An arginine projects from the middle of a largely helical site on the target, membrane subunit b/b of an F0F1-type ATP synthase from Anoxybacillus (the sequence may cover just one domain). The binder is a 118-residue nanobody, numbered sequentially along its chain. Every structure and binding effect described here is computed, not measured.

Target sequence: MNSYAGDMDEIQKRTEELLTLLVKDGVAYEEQYLKQAVEQLARVVYDLTVVVLNEHIDRETTLQATKTKMKITCNLLENG

Starting nanobody: QVKLEESGGGLVQAGGSLRLSCAASGSIFSIYAMGWFRQAPGKEREFVADITLKLGNKYYADSVKGRFTIYRDNYKNTVYLQMNSLKPEDTAVYYCNAWTLRRPPYYWGQGTQVTVSS

Predicted structure:
């Protein structure tokens, strides 16, 4: 059994939060905050592909960083 | 390979300031972001801050936002972390980090101890 399922669940929950933020009516986003959110999301995708493709990496630290990037992304869209 | 050399740690009283620096060498063209993580005894290593080198965007963990500032030297592969209003809970080993477009994407320095006394 893969032991990182809990981290993946948390990342998925943040993704659901992000999608919910994007559909809120009457919210305008500053272009720079959208660009920052896209930058962090691209890095999240990169991190996750590395986790899937490589058996001998520090998964715990990588996934903690990925969860943080997701939280930062949600904050950018919530406050921006 | 990317090599990271950090410096600037030490002992400081609560409310004080320190500046960390980290210089990168080696395969530096693959580095997309540089920054810091920290690890207190018995805790997991956690993200503190980073800056993306092409776009210059800065990202902070909630616990340090408003107190810490990350910035880079425009002419060197060096980043700095200015840590103000330090608290005892900031006590940790601070590791410079480079996030790269390689596998593995994370490279680490040796760590520098920051100790904040009450």

That arginine is Arg43, and it forms a salt bridge with the binder's Asp50. To one side, the binder's Tyr32, Thr52, Asn57 and Tyr59 hydrogen-bond to target Glu39. To the other, CDR3 covers target Tyr46, Asp47 and Val50, while the framework meets the stretch from target Glu60 to Asn75. Each trial makes one substitution in the template, meaning the best design so far, which is initially the starting nanobody.

Trial 1 is Asp50Gln; relative to the template, predicted binding deteriorates sharply. The CDR2 aspartate pairs its negative charge with target Arg43, whereas glutamine is neutral and longer. The variant cannot be placed on the target with confidence, so it has no new contacts to examine, but the missing salt bridge is a likely cause.

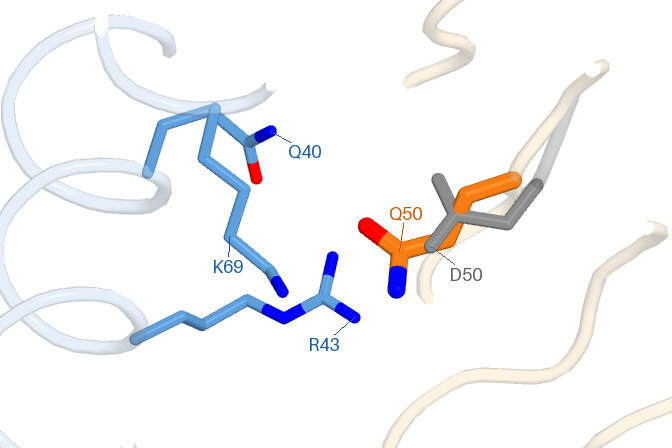
Asp50Gln laid onto the template's pose near target Gln40, Arg43 and Lys69, with the old side chain in gray, the new one in orange and target residues in blue. Dashes in these pictures mark polar contacts in a single prediction; the text counts only contacts that most of the models share.

When Asp50Asn is modeled in trial 2, the complex is strongly destabilized. Again no reliable binding arrangement emerges. Asparagine has nearly the size and shape of aspartate and can still form hydrogen bonds, which suggests that target Arg43 needs the negative charge itself.

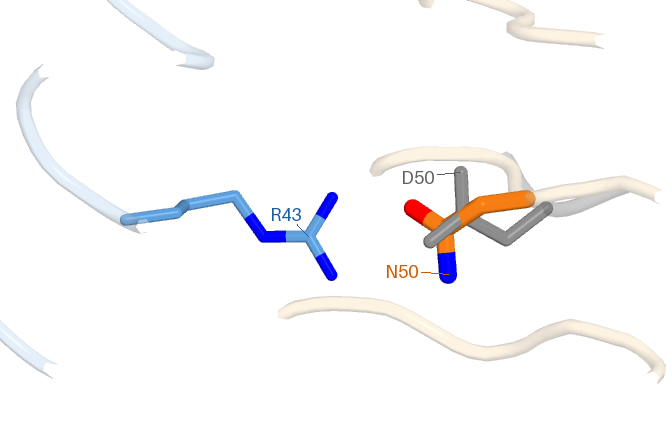
Asp50Asn laid onto the template's pose beside target Arg43.

Were the binder to take on Arg102Asn, as in trial 3, the expected result would be little change in binding. This CDR3 residue hydrogen-bonds to target Tyr46 through its backbone, and asparagine does the same. The long, positive side chain appears to contribute little. With no clear gain, the template keeps Arg102.

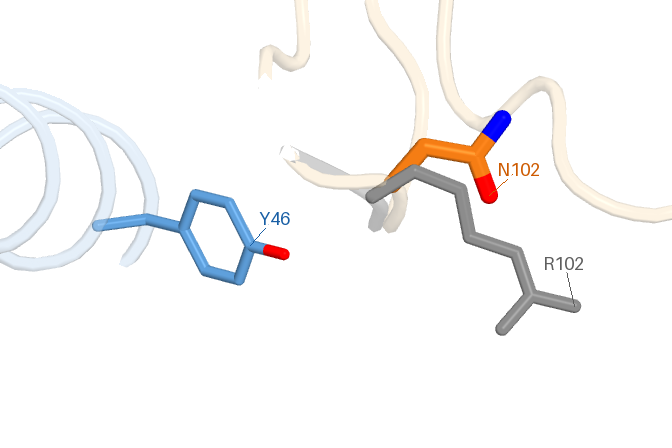
Arg102Asn next to target Tyr46.

The Tyr59Asn variant of trial 4 is predicted to lose affinity. In CDR2, the tyrosine lies against target Gln36, Gln40 and Ile72 and hydrogen-bonds to Glu39 and the backbone of Gln36. Asparagine retains only the contact with Ile72. It is probably too short and polar to cover this patch well.

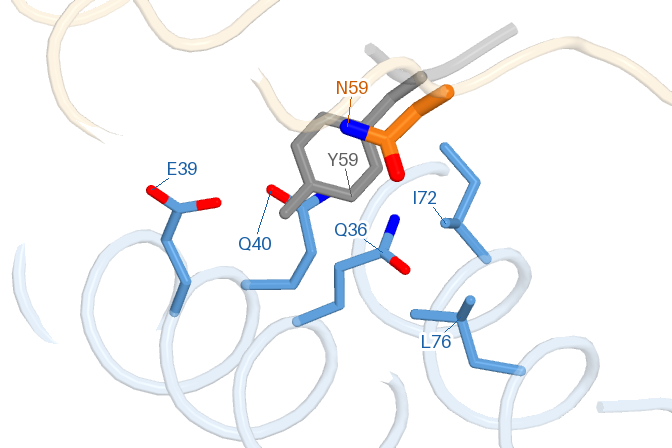
Tyr59Asn with target Gln36, Glu39, Gln40, Ile72 and Leu76.

Trial 5 is Asp50Gly; computed binding falls far below that of the template. Glycine removes the side chain that bridges to target Arg43, and the variant finds no dependable position on the target. Failure with the neutral glutamine, asparagine and glycine alike points to the lost charge as the common cause. Asp50 stays.

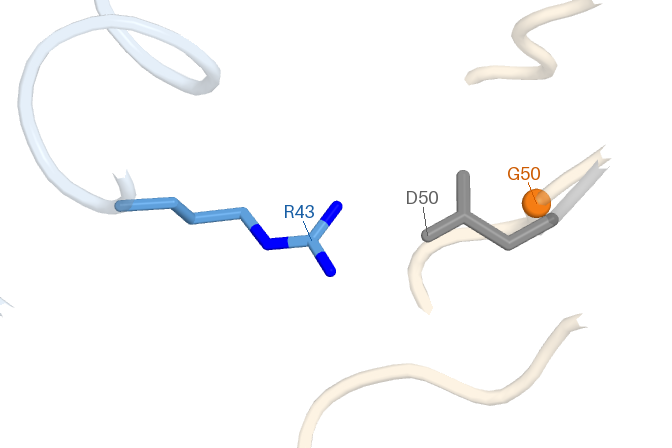
Asp50Gly laid onto the template's pose opposite target Arg43.

When Arg103Ser is modeled in trial 6, the complex is essentially unaffected. The CDR3 arginine only grazes target Val50, Leu53 and Asn54, and serine forms a hydrogen bond to Asn54. A bond at the rim of an interface competes with water, which may be why it brings no clear benefit. The substitution is not carried forward.

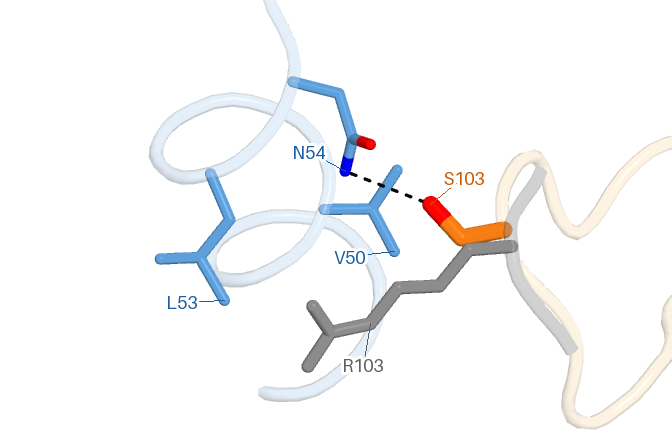
Arg103Ser near target Val50, Leu53 and Asn54.

Were the binder to take on Tyr59Glu, as in trial 7, the predicted result would be a large loss of binding. No trustworthy complex is obtained. Glutamate would put a negative charge where the tyrosine bonds to target Glu39 and rests on the hydrophobic Ile72, so repulsion and the cost of burying a charge are both plausible causes.

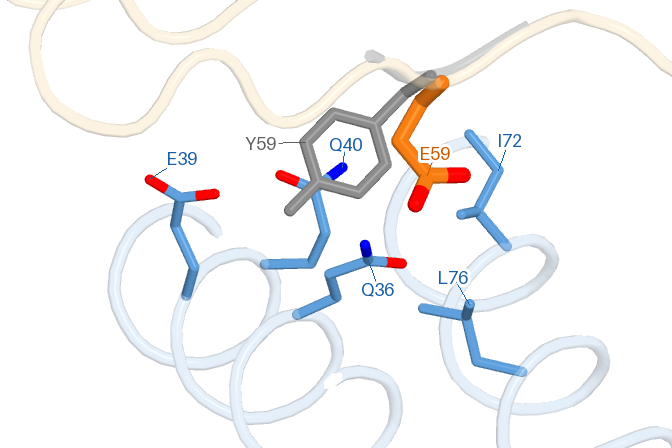
Tyr59Glu laid onto the template's pose among target Gln36, Glu39, Gln40, Ile72 and Leu76.

The Tyr59Asp variant of trial 8 loses much of its predicted affinity. It too lacks a reliable placement, leaving nothing to compare with the tyrosine's contacts. Aspartate fares worse than the similarly sized asparagine, so negative charge seems to carry a penalty here beyond that of a shorter side chain.

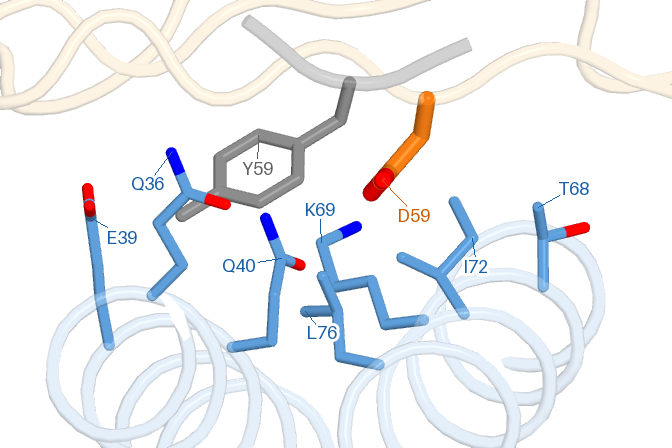
Tyr59Asp with target Gln36, Glu39, Gln40, Thr68, Lys69, Ile72 and Leu76.

Trial 9 is Leu101Ile; relative to the template, predicted binding stays about the same. Like its CDR3 neighbor at 102, this residue reaches target Tyr46 through a backbone hydrogen bond. Moving the branch point of the hydrophobic side chain leaves that bond intact. The template keeps Leu101.

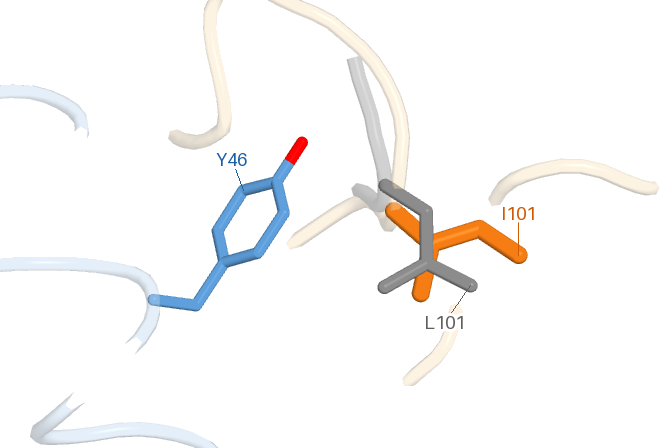
Leu101Ile next to target Tyr46.

When Thr52Asn is modeled in trial 10, the complex is destabilized. At this CDR2 position, both threonine and asparagine touch and hydrogen-bond to target Glu39, so the differences lie nearby. The binder's Tyr32 loses its hydrogen bond to Glu39, and Tyr59 loses its bond to the target's Gln36 backbone while settling against Glu39. The larger amide may crowd the polar groups gathered around the glutamate. Thr52 is retained.

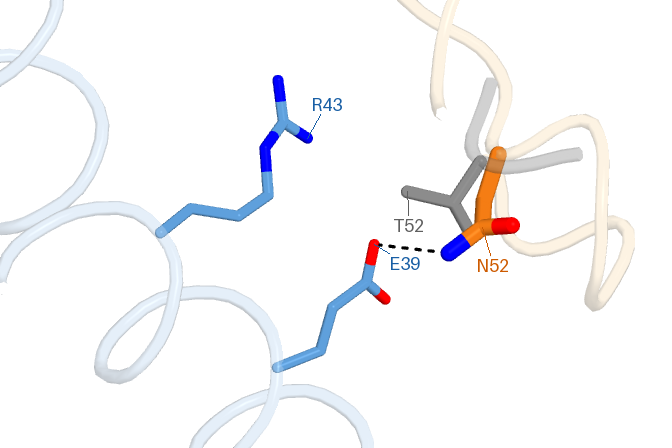
Thr52Asn with target Glu39 and Arg43.

Were the binder to take on Tyr59Leu, as in trial 11, the expected result would be a steep loss of binding. Leucine still touches target Gln40 and Ile72, but gives up the contact with Gln36 and the tyrosine's hydrogen bonds. Hydrophobicity alone is evidently not enough, and the short, branched shape may fit poorly. The contacts do not explain why leucine fares worse than asparagine.

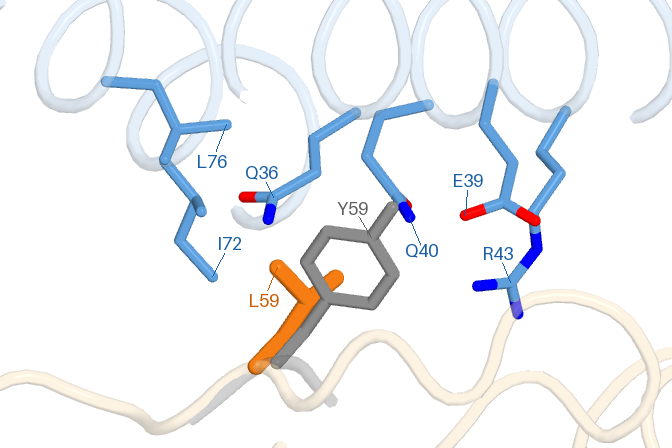
Tyr59Leu with target Gln36, Glu39, Gln40, Arg43, Ile72 and Leu76.

The Tyr59Trp variant of trial 12 is predicted to lose a great deal of affinity. Tryptophan keeps the contacts with target Gln36, Gln40 and Ile72 and extends to Leu76, but makes none of the tyrosine's hydrogen bonds. Wider coverage does not help, perhaps because the bulky, rigid indole is hard to seat between the target's helices.

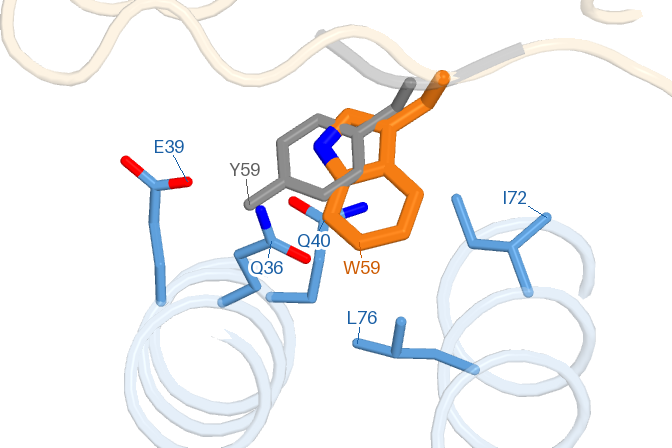
Tyr59Trp with target Gln36, Glu39, Gln40, Ile72 and Leu76.

Trial 13 is Tyr59Met; relative to the template, predicted binding improves. Methionine gives up the tyrosine's hydrogen bonds and its contact with target Gln36, stays against Gln40 and Ile72, and also reaches Lys69. Elsewhere, the binder's Phe47 gains a backbone hydrogen bond to target Gln64, while Tyr106 leaves target Ala65.

The tyrosine's hydrogen bonds are therefore dispensable, and their loss cannot by itself account for the earlier results at this position. Shape is a likelier distinction among the uncharged replacements: methionine is long, unbranched and flexible, and may follow a surface that asparagine, leucine and tryptophan fit badly. The Tyr59Met design becomes the template.

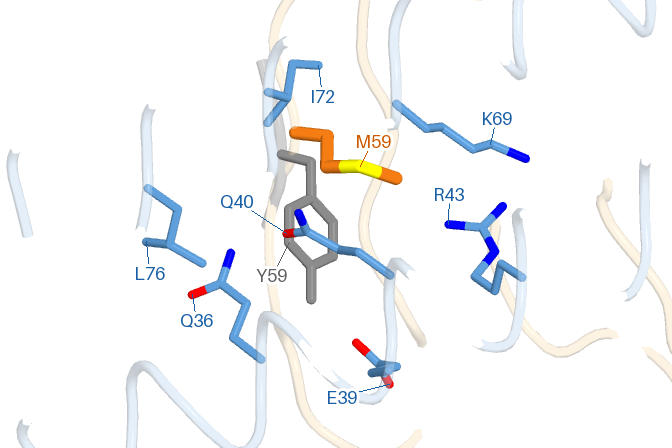
Tyr59Met with target Gln36, Glu39, Gln40, Arg43, Lys69, Ile72 and Leu76.

When Ala33Trp is modeled in trial 14, the complex is destabilized. The CDR1 alanine only brushes target Arg43, whereas tryptophan lies against both Arg43 and Tyr46. New contacts also form from the binder's Phe47 to target Ala65, Thr52 to Arg43, and Trp99 to Asp47. In exchange, the binder's Tyr32 no longer rests against target Arg43, nor Glu44 against Glu60, nor Met59 against Gln40. The large ring seems to rearrange an interface that already fits, and the template keeps Ala33.

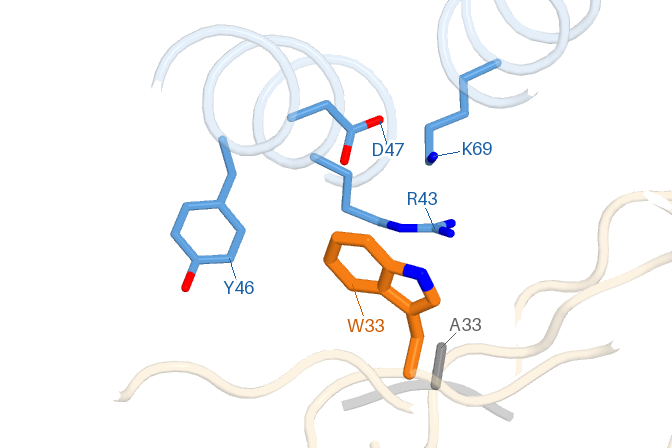
Ala33Trp with target Arg43, Tyr46, Asp47 and Lys69.

Were the binder to take on Pro105Leu, as in trial 15, the predicted result would be a large loss of binding. Leucine touches target Tyr46 and Val50 just as the CDR3 proline does. However, the backbone of the binder's Arg102 no longer hydrogen-bonds to target Tyr46, and Tyr106 loses its bond to target Lys69. These changes alone may not explain so large a drop. Proline restricts the backbone and plausibly holds the loop in shape, and Pro105 stays.

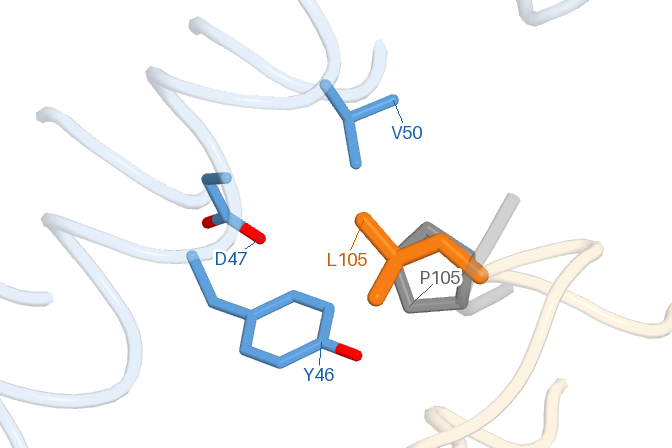
Pro105Leu with target Tyr46, Asp47 and Val50.

The Met59Arg variant of trial 16 loses much of its predicted affinity. Methionine's contacts with target Gln40, Lys69 and Ile72 give way to a complex too uncertain to interpret. Arginine is also long and flexible, but it would bring a positive charge close to target Lys69 and Arg43. Taken with the glutamate and aspartate results, this suggests that the position tolerates neither sign of charge. Met59 remains.

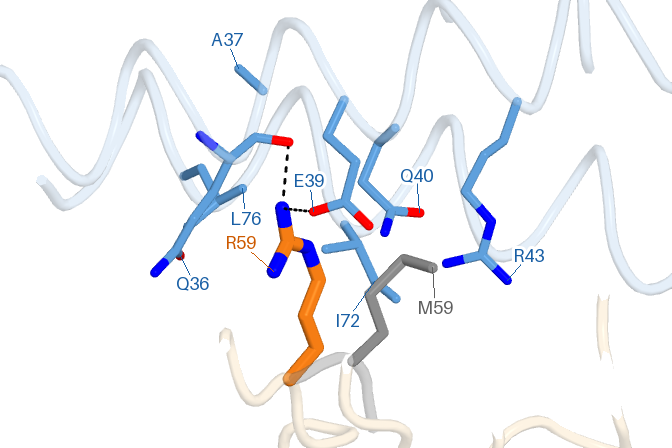
Met59Arg with target Gln36, Ala37, Glu39, Gln40, Arg43, Ile72 and Leu76.

Trial 17 is Thr52Ser; relative to the template, predicted binding improves. Serine keeps the hydrogen bond to target Glu39 but, lacking threonine's methyl group, no longer presses against that residue. The binder's Asn57 now lies against Glu39, while Phe47 gains contact with target Ala65 and Tyr106 with target Val50. Meanwhile, target Tyr46 loses its hydrogen bonds to the backbone of the binder's Leu101 and Arg102 and its contact with Pro105, so these are apparently not essential.

With asparagine worse and serine better, the likely lesson is that position 52 benefits from a compact hydrogen-bond donor that leaves room for its neighbors. The substitution is carried forward.

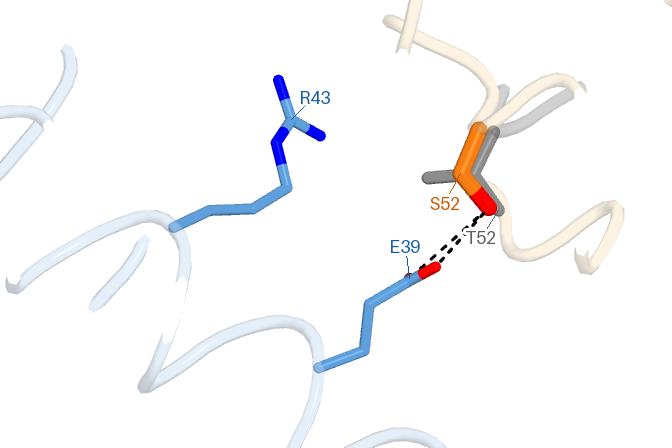
Thr52Ser with target Glu39 and Arg43.

The best design overall is Tyr59Met + Thr52Ser. It is predicted to bind better than the starting nanobody, and its interface is modeled with confidence.

Final nanobody: QVKLEESGGGLVQAGGSLRLSCAASGSIFSIYAMGWFRQAPGKEREFVADISLKLGNKMYADSVKGRFTIYRDNYKNTVYLQMNSLKPEDTAVYYCNAWTLRRPPYYWGQGTQVTVSS

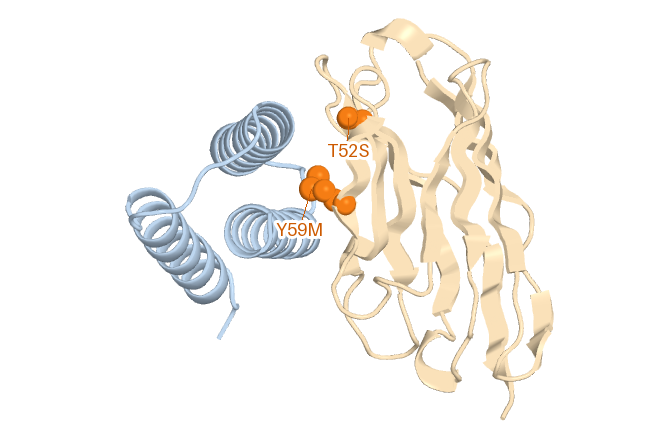
The whole final complex, with the target in pale blue, the binder in pale orange and the side chains that differ from the start as orange spheres.

Against this target, the predictions favor a negative charge at binder position 50, where aspartate pairs with target Arg43. Around target Glu39 they favor neutral hydrogen-bond donors: the binder's Tyr32 and Asn57, with a small serine at 52. The patch formed by target Gln40, Lys69 and Ile72 is best served by a slender, flexible, uncharged side chain at 59, with methionine the best of those tried. The predictions also favor a small alanine at 33 and proline at 105.

Other binder contacts persist in the final model but are untested by substitution. Trp99 and Tyr106 hydrogen-bond to target Asp47 and lie against Tyr46 and Val50 respectively. In the framework, Phe37, Phe47 and Trp108 cover target Thr61, Ala65 and Thr68, and Asp62 forms a salt bridge with target Lys71. Binder positions 101 to 103 each accept the one replacement tried, with no clear predicted gain or loss.

The predictions argue against neutralizing position 50, enlarging 33 or 52, replacing Pro105 with leucine, and putting a charge, a short amide, a branched leucine or a bulky tryptophan at 59. They reward side chains that fit alongside their neighbors more than those that simply add contacts.